The target was a SixA phosphatase family protein from Flammeovirgaceae, possibly a single domain of it. Its binding site combined a loop rich in phenylalanine with neighbouring helices that presented both hydrophobic and acidic side chains.

Target sequence: MKQVYLIRHAKAEKVFSGFSDFERTLSQKGIFDATRLGGALKQKKVHFDKLYFSPALRTTQTAELLQEQMSLSTGIMEEVPMIYNSSAASLYRFLCQLNDQENVVGIVGHNPALTHFLEFITCEEGIHFPTSGCVQVQFDVSGWEEIMQGLGEIKSMEGMG

Starting minibinder, 63 residues: MTFEESLSPEELAQLKALNERSLDDPEAREEFRKVMLKASKKFARELLREARERGEGRRRRRV

This is the structural model for those sequences.
Amino acid sequence: MKQVYLIRHAKAEKVFSGFSDFERTLSQKGIFDATRLGGALKQKKVHFDKLYFSPALRTTQTAELLQEQMSLSTGIMEEVPMIYNSSAASLYRFLCQLNDQENVVGIVGHNPALTHFLEFITCEEGIHFPTSGCVQVQFDVSGWEEIMQGLGEIKSMEGMG
Amino acid sequence: MTFEESLSPEELAQLKALNERSLDDPEAREEFRKVMLKASKKFARELLREARERGEGRRRRRV
């Protein structure tokens, strides 16, 4: 049994004077929303074997707030540069290559890649990923390399509106 | 209040200086990232603490 929690970063500030998109930080609303998401996941007793996140500041901040609220070890945090410019295909390949000892993972990333990946792996359509949105996808497989289009089952949603 | 508005003049000047050097210097870029993450974590921690205190204050006043 393999599970992935697909998480879109929380609401970010617009680019402020002289800085790039990569350095956008979370807004106040984003901080509260990420904290609320972490609380909801903790209440459900969710535990990640790994929490993967894009290196953008907004995704890093979101991952750090989740780790803190869920009381998870910092040792499960792993920054993954490819997530910043990912696609459904690159996310699929990334998941297929995970260590099979990792049964439950989180991915903090960006749209449209998260939405496109969710649609690909579940064959569900019309699911919008808002900021701080979280979708739990389960695969009835013993290894990550066994996941394929349409095999994902949505088990829960948080912050999806 | 935004994160940018929460920075002291000194903090903002430090971040701007590091950002300018980051264009040509990978070590300055890494330092910029560390300072930004540290400052943003401090901002988030204070924001959440203040919100908790306001919630506790409202409950006491309503009693």

The binder's N-terminal loop lay against target E13, F16, T25 and Q28, and its first helix met target G18 and F19. Its second helix ran from target F19 and E23, past L57, T60 and Q61, to I31, F32 and T35. All structures and effects on binding were computed by a model that predicted and rated each interface, and none was measured.

## Round 1: T2K and A44K

Together, T2K in the binder's N-terminal loop and A44K in its second helix scored far below the starting design, which remained the running best. T2 had rested against target E13 and A44 against target I31, but the variant could not be placed reliably. A long, charged lysine may have fitted poorly beside I31, although neither substitution was tested alone.

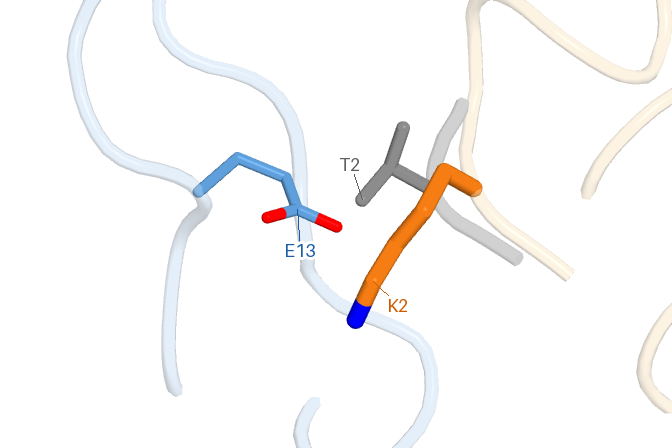
T2K beside target E13, overlaid on the earlier pose, with the old side chain gray, the new one orange and target residues blue. The close-ups each come from a single predicted structure, whose polar contacts are dashed; the text follows the consensus of the predictions, so the two can differ.

## Round 2: S40F

S40F, in the second helix, was expected to help and became the running best. Serine had reached only target Q61, whereas phenylalanine also met T25, L26 and I31, probably filling space left open by the smaller residue. Elsewhere, binder R45 gained a salt bridge to target E68, and binder R33 lost contact with target L57.

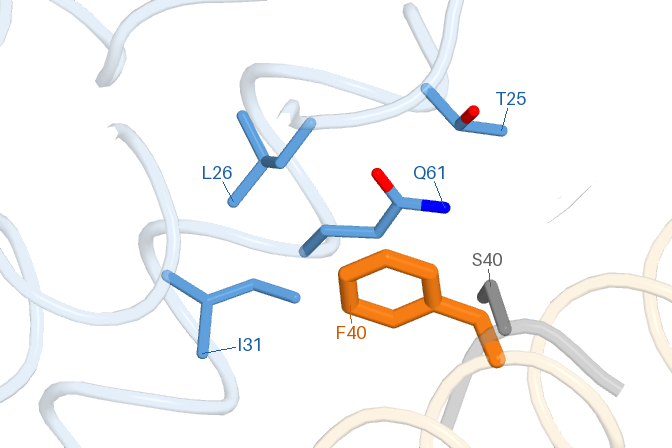
S40F with target T25, L26, I31 and Q61.

## Round 3: E4R

The loop substitution E4R scored far below the running best and was discarded. Glutamate had lain against target F16; with arginine, no dependable binding arrangement emerged. The charge reversal or added length may have disturbed the loop, but the contacts did not establish a cause.

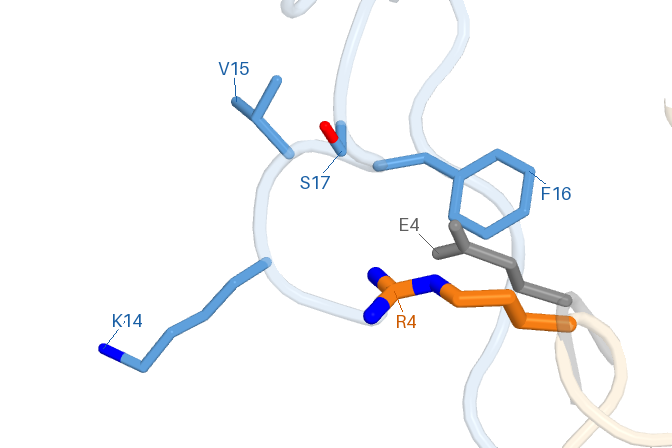
E4R with target K14, V15, F16 and S17.

## Round 4: F40D

F40D was expected to hurt greatly, so phenylalanine stayed. The ring had covered target T25, L26, I31 and Q61, and with aspartate the binder's position became uncertain. Burying a negative charge against this partly hydrophobic surface, with no positive partner, was a plausible cost.

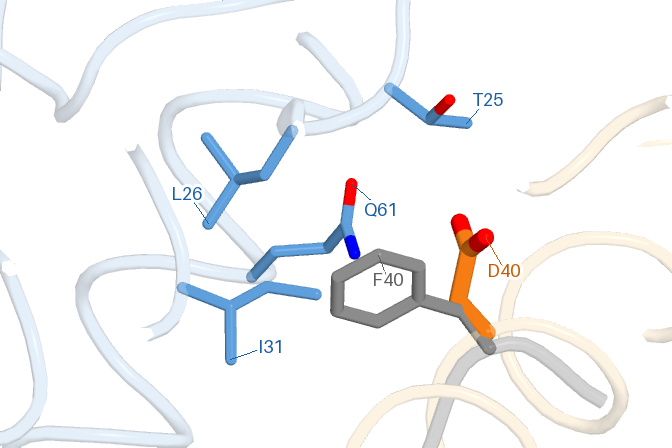
F40D with target T25, L26, I31 and Q61.

## Round 5: E4F and L47K

Combining E4F in the loop with L47K in the second helix gave a variant that scored far below the running best and was dropped. E4 had contacted target F16, and L47 had met target Q28, I31 and F32. No reliable complex was predicted afterwards. Lysine may have been unsuited to that largely hydrophobic patch, but its effect could not be separated from that of E4F.

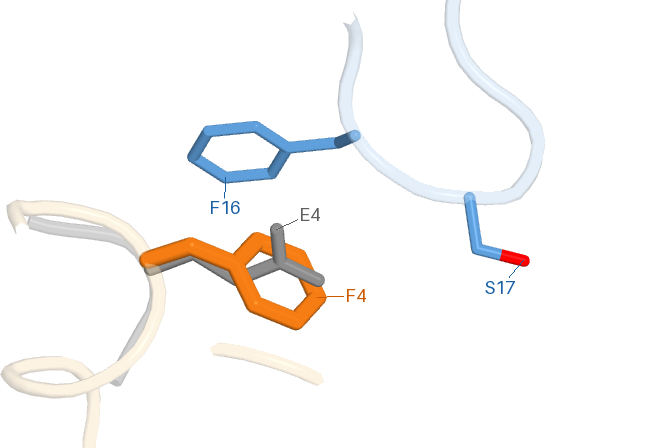
E4F overlaid on the earlier pose, with target F16 and S17.

## Round 6: F40I and A44V

The second-helix pair F40I and A44V was expected to hurt severely and was not kept. Both original residues had touched target I31, with F40 also reaching T25, L26 and Q61; the variant had no trustworthy placement. Isoleucine and valine branch close to the backbone, so either could have crowded the interface or weakened the helix.

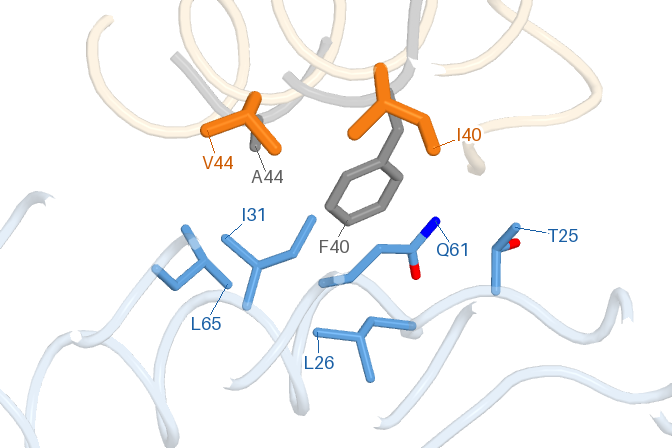
F40I and A44V overlaid on the earlier pose, with target T25, L26, I31, Q61 and L65.

## Round 7: K16V and N19H

With K16V and N19H in its first helix, the binder scored above the running best, and both were carried forward. K16 and N19 had each leaned on target F19. Histidine maintained that contact, while valine only grazed the ring. The flat histidine side chain may have suited an aromatic neighbour, but neither substitution could be credited alone.

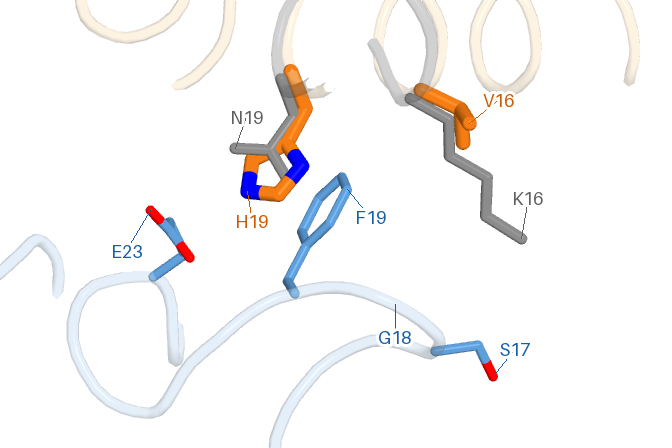
N19H and K16V with target S17, G18, F19 and E23.

## Round 8: H19K and F40Q

H19K with F40Q scored below the running best and was set aside. Lysine retained the contact with target F19 and added a salt bridge to E23. Glutamine still met target T25 and hydrogen-bonded to Q61, but gave up L26 and I31, while binder F43 gained contact with target Q28. The new polar bonds apparently did not compensate for replacing one or both rings.

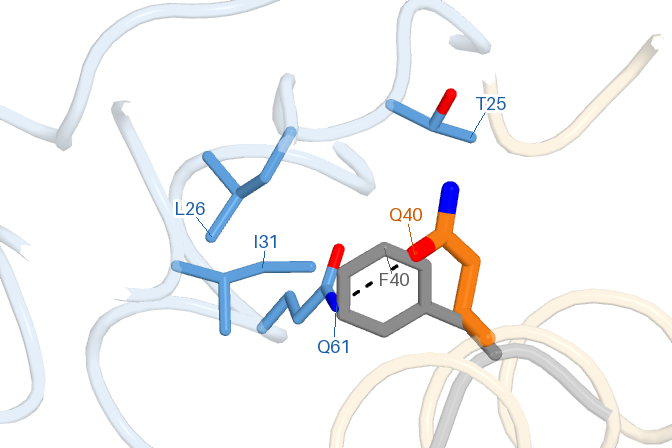
F40Q with target T25, L26, I31 and Q61.

## Round 9: F32T and L48A

Shortening two second-helix side chains through F32T and L48A was expected to hurt greatly, and neither change was retained. Binder F32 had sat against target F19 and E23, and binder L48 against target I31, F32 and T35. The variant could not be positioned with any certainty, perhaps because hydrophobic bulk was lost near both ends of the helix's binding face. The individual costs remained unknown.

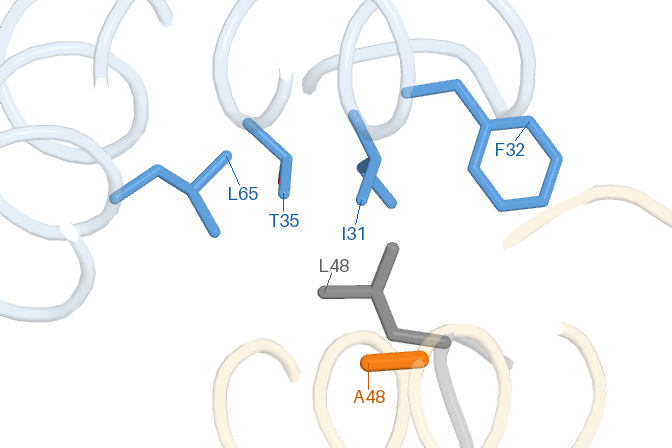
L48A with target I31, F32, T35 and L65.

## Round 10: F40Y

F40Y scored far below the running best and was rejected. Tyrosine preserved the contacts with target T25, L26, I31 and Q61 and added a hydrogen bond to the L26 backbone, while binder F3 lost contact with target T25. Accommodating the hydroxyl may have displaced the binder's loop, though these small changes did not fully explain so large a drop.

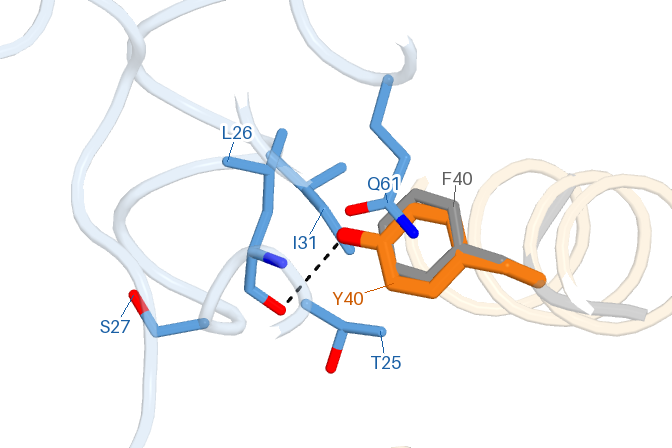
F40Y with target T25, L26, S27, I31 and Q61.

## Round 11: E31L

E31L, in the second helix, scored about level with the running best and was not adopted. Neither glutamate nor leucine made a persistent contact with the target, which probably explained why exchanging a charge for a hydrophobic group mattered so little.

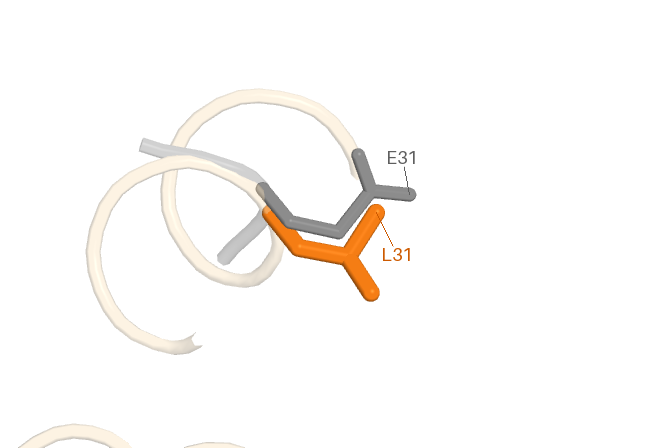
E31L, with no target residue near enough to be drawn.

## Round 12: E4M

The substitution E4M was expected to help and entered the running best. Glutamate had contacted target F16 alone, whereas methionine reached both F16 and F19; binder M36 meanwhile lost its contact with F19. A flexible, nonpolar side chain in the binder's loop seemed well matched to these aromatic rings.

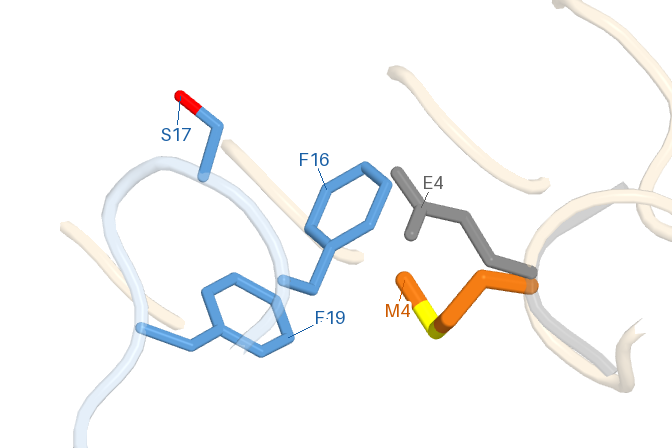
E4M with target F16, S17 and F19.

## Round 13: M1F

At the binder's N terminus, M1F was expected neither to help nor to hurt appreciably, and methionine stayed. Both residues hydrogen-bonded to target Q28 through their backbone, an interaction that presumably depended little on the side chain.

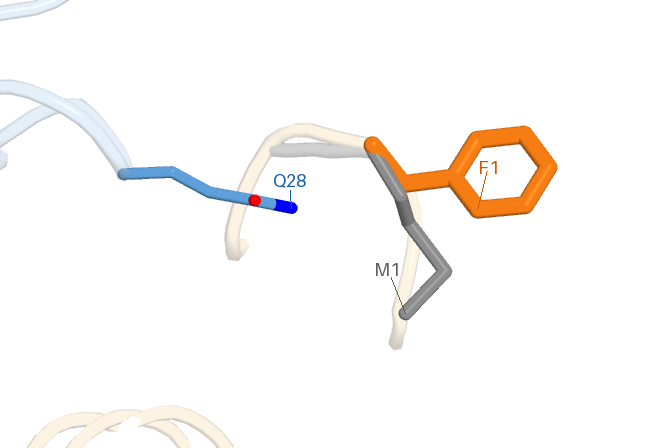
M1F with target Q28.

## Round 14: M4S

M4S scored below the running best, which kept its methionine. Serine still touched target F16 but no longer reached F19. This suggested that the benefit of E4M had involved nonpolar reach across both rings, beyond simply removing a negative charge.

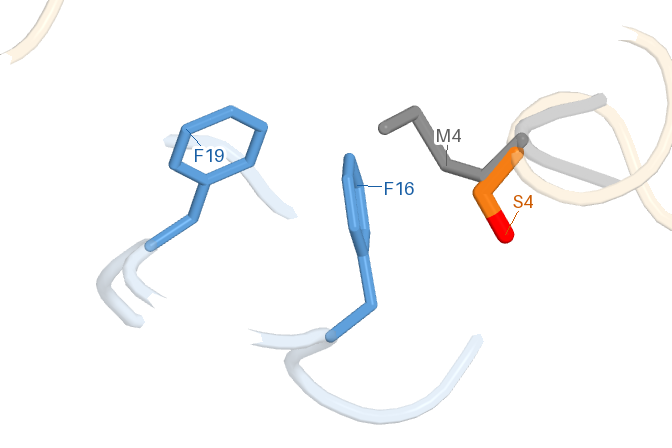
M4S with target F16 and F19.

## Round 15: F32Y

In the binder's second helix, F32Y was expected to hurt and was not carried forward. Tyrosine met target F19 and E23 just as phenylalanine had. Binder H19 gained contact with target E23, while binder F40 lost target T25, so the added hydroxyl may have shifted how the helix sat.

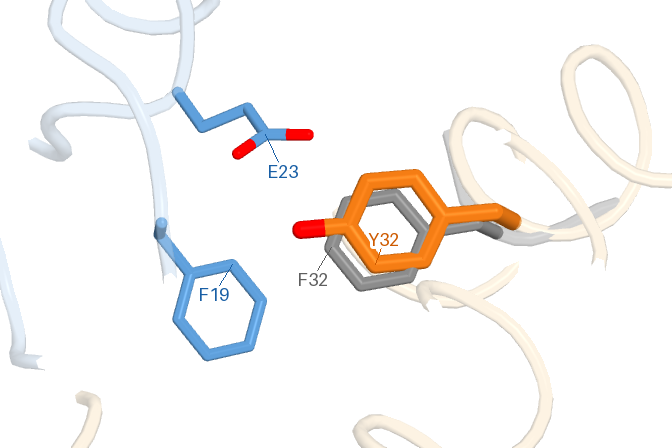
Binder F32Y with target F19 and E23.

## Round 16: L47V

L47V scored roughly the same as the running best, and leucine was retained. The shorter valine stayed against target Q28 and F32 but lost I31. That contact appeared dispensable, possibly because binder F40, F43, A44 and L48 also surrounded I31.

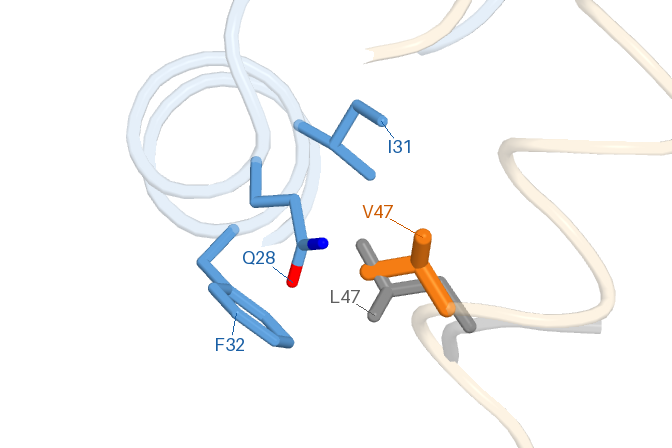
L47V with target Q28, I31 and F32.

## Round 17: R33I and R45K

Together, the second-helix substitutions R33I and R45K were expected to make little difference, and the running best stood. Isoleucine kept the contact with target L57 but lost arginine's hydrogen bonds to T60 and the P55 backbone, along with its salt bridge to E79. Binder K45 only brushed target E68, where R45 had formed a salt bridge. New interactions may have offset these losses: binder R29 and K41 formed salt bridges with target E23 and E68, respectively, and binder M36 regained target F19.

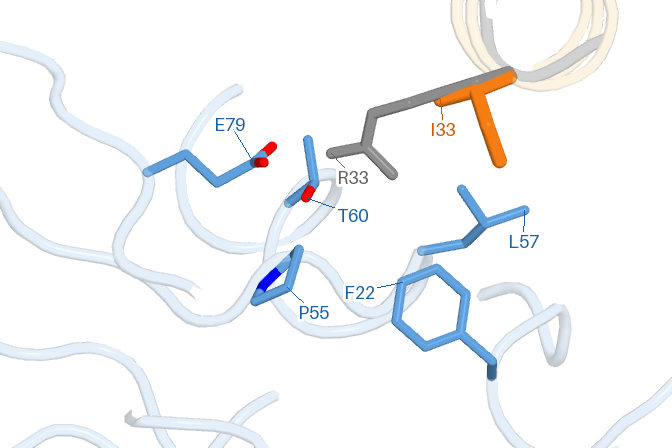
R33I with target F22, P55, L57, T60 and E79.

## Round 18: F40N

F40N scored about even with the running best and did not replace it. Asparagine kept target T25 and Q61 but lost L26 and I31, and binder F3 lost target T25. The contacts did not explain this tolerance, which showed that a ring was not essential here. The contrast with similarly sized aspartate pointed to charge as a liability, although F40D had been tested in an earlier design.

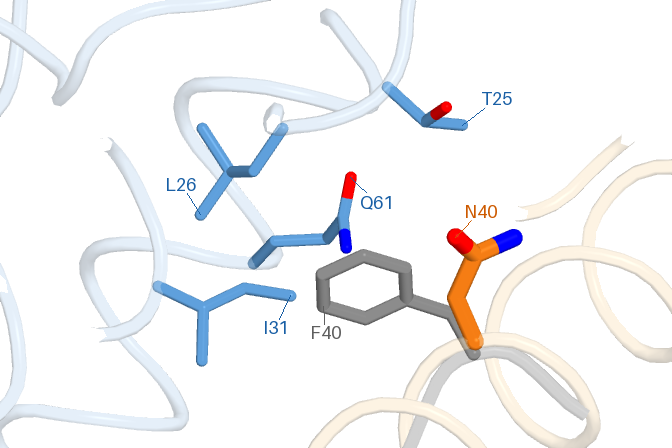
F40N with target T25, L26, I31 and Q61.

## Final design and target preferences

The best design overall came from round 12. It carried E4M, K16V, N19H and S40F, scored far above the start and had a confidently predicted interface.

Final sequence: MTFMESLSPEELAQLVALHERSLDDPEAREEFRKVMLKAFKKFARELLREARERGEGRRRRRV

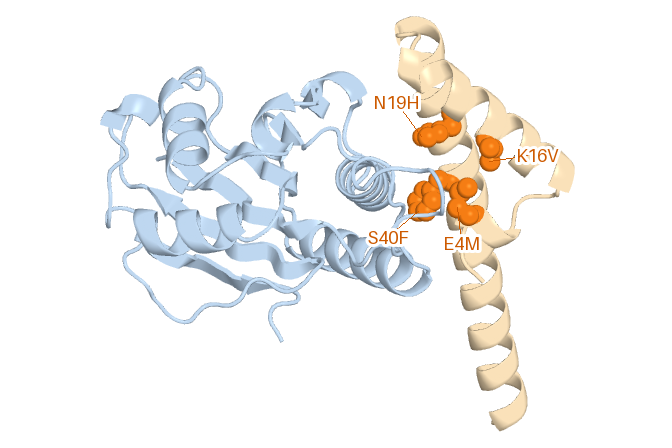
The whole final complex, with the target pale blue, the binder pale orange and side chains that differ from the start shown as orange spheres.

The predictions favored a largely hydrophobic helical face, with binder M36 and L37 against target L57, and binder F43, A44, L47, L48 and A51 over the patch around target I31 and F32. Position 40 was selective: phenylalanine improved on serine and asparagine roughly matched phenylalanine, whereas aspartate and tyrosine were strongly disfavored. Valine was tolerated at 47. Lysine at 44 or 47, isoleucine at 40 with valine at 44, and smaller residues at binder 32 and 48 all looked risky, though that evidence came only from paired substitutions.

Around target F16 and F19, the predictions favored methionine at binder position 4 over glutamate, serine and especially arginine, and phenylalanine over tyrosine at binder position 32. They also favored binder V16 together with H19, which hydrogen-bonded to target E23 in the final model. Binder R33 and R45 supplied salt bridges to target E79 and E68, but could be replaced together at little predicted cost. Overall, the modelled target preferred well-fitted, uncharged side chains over its hydrophobic patches, and an extra hydrogen bond or salt bridge was no assurance of better predicted binding.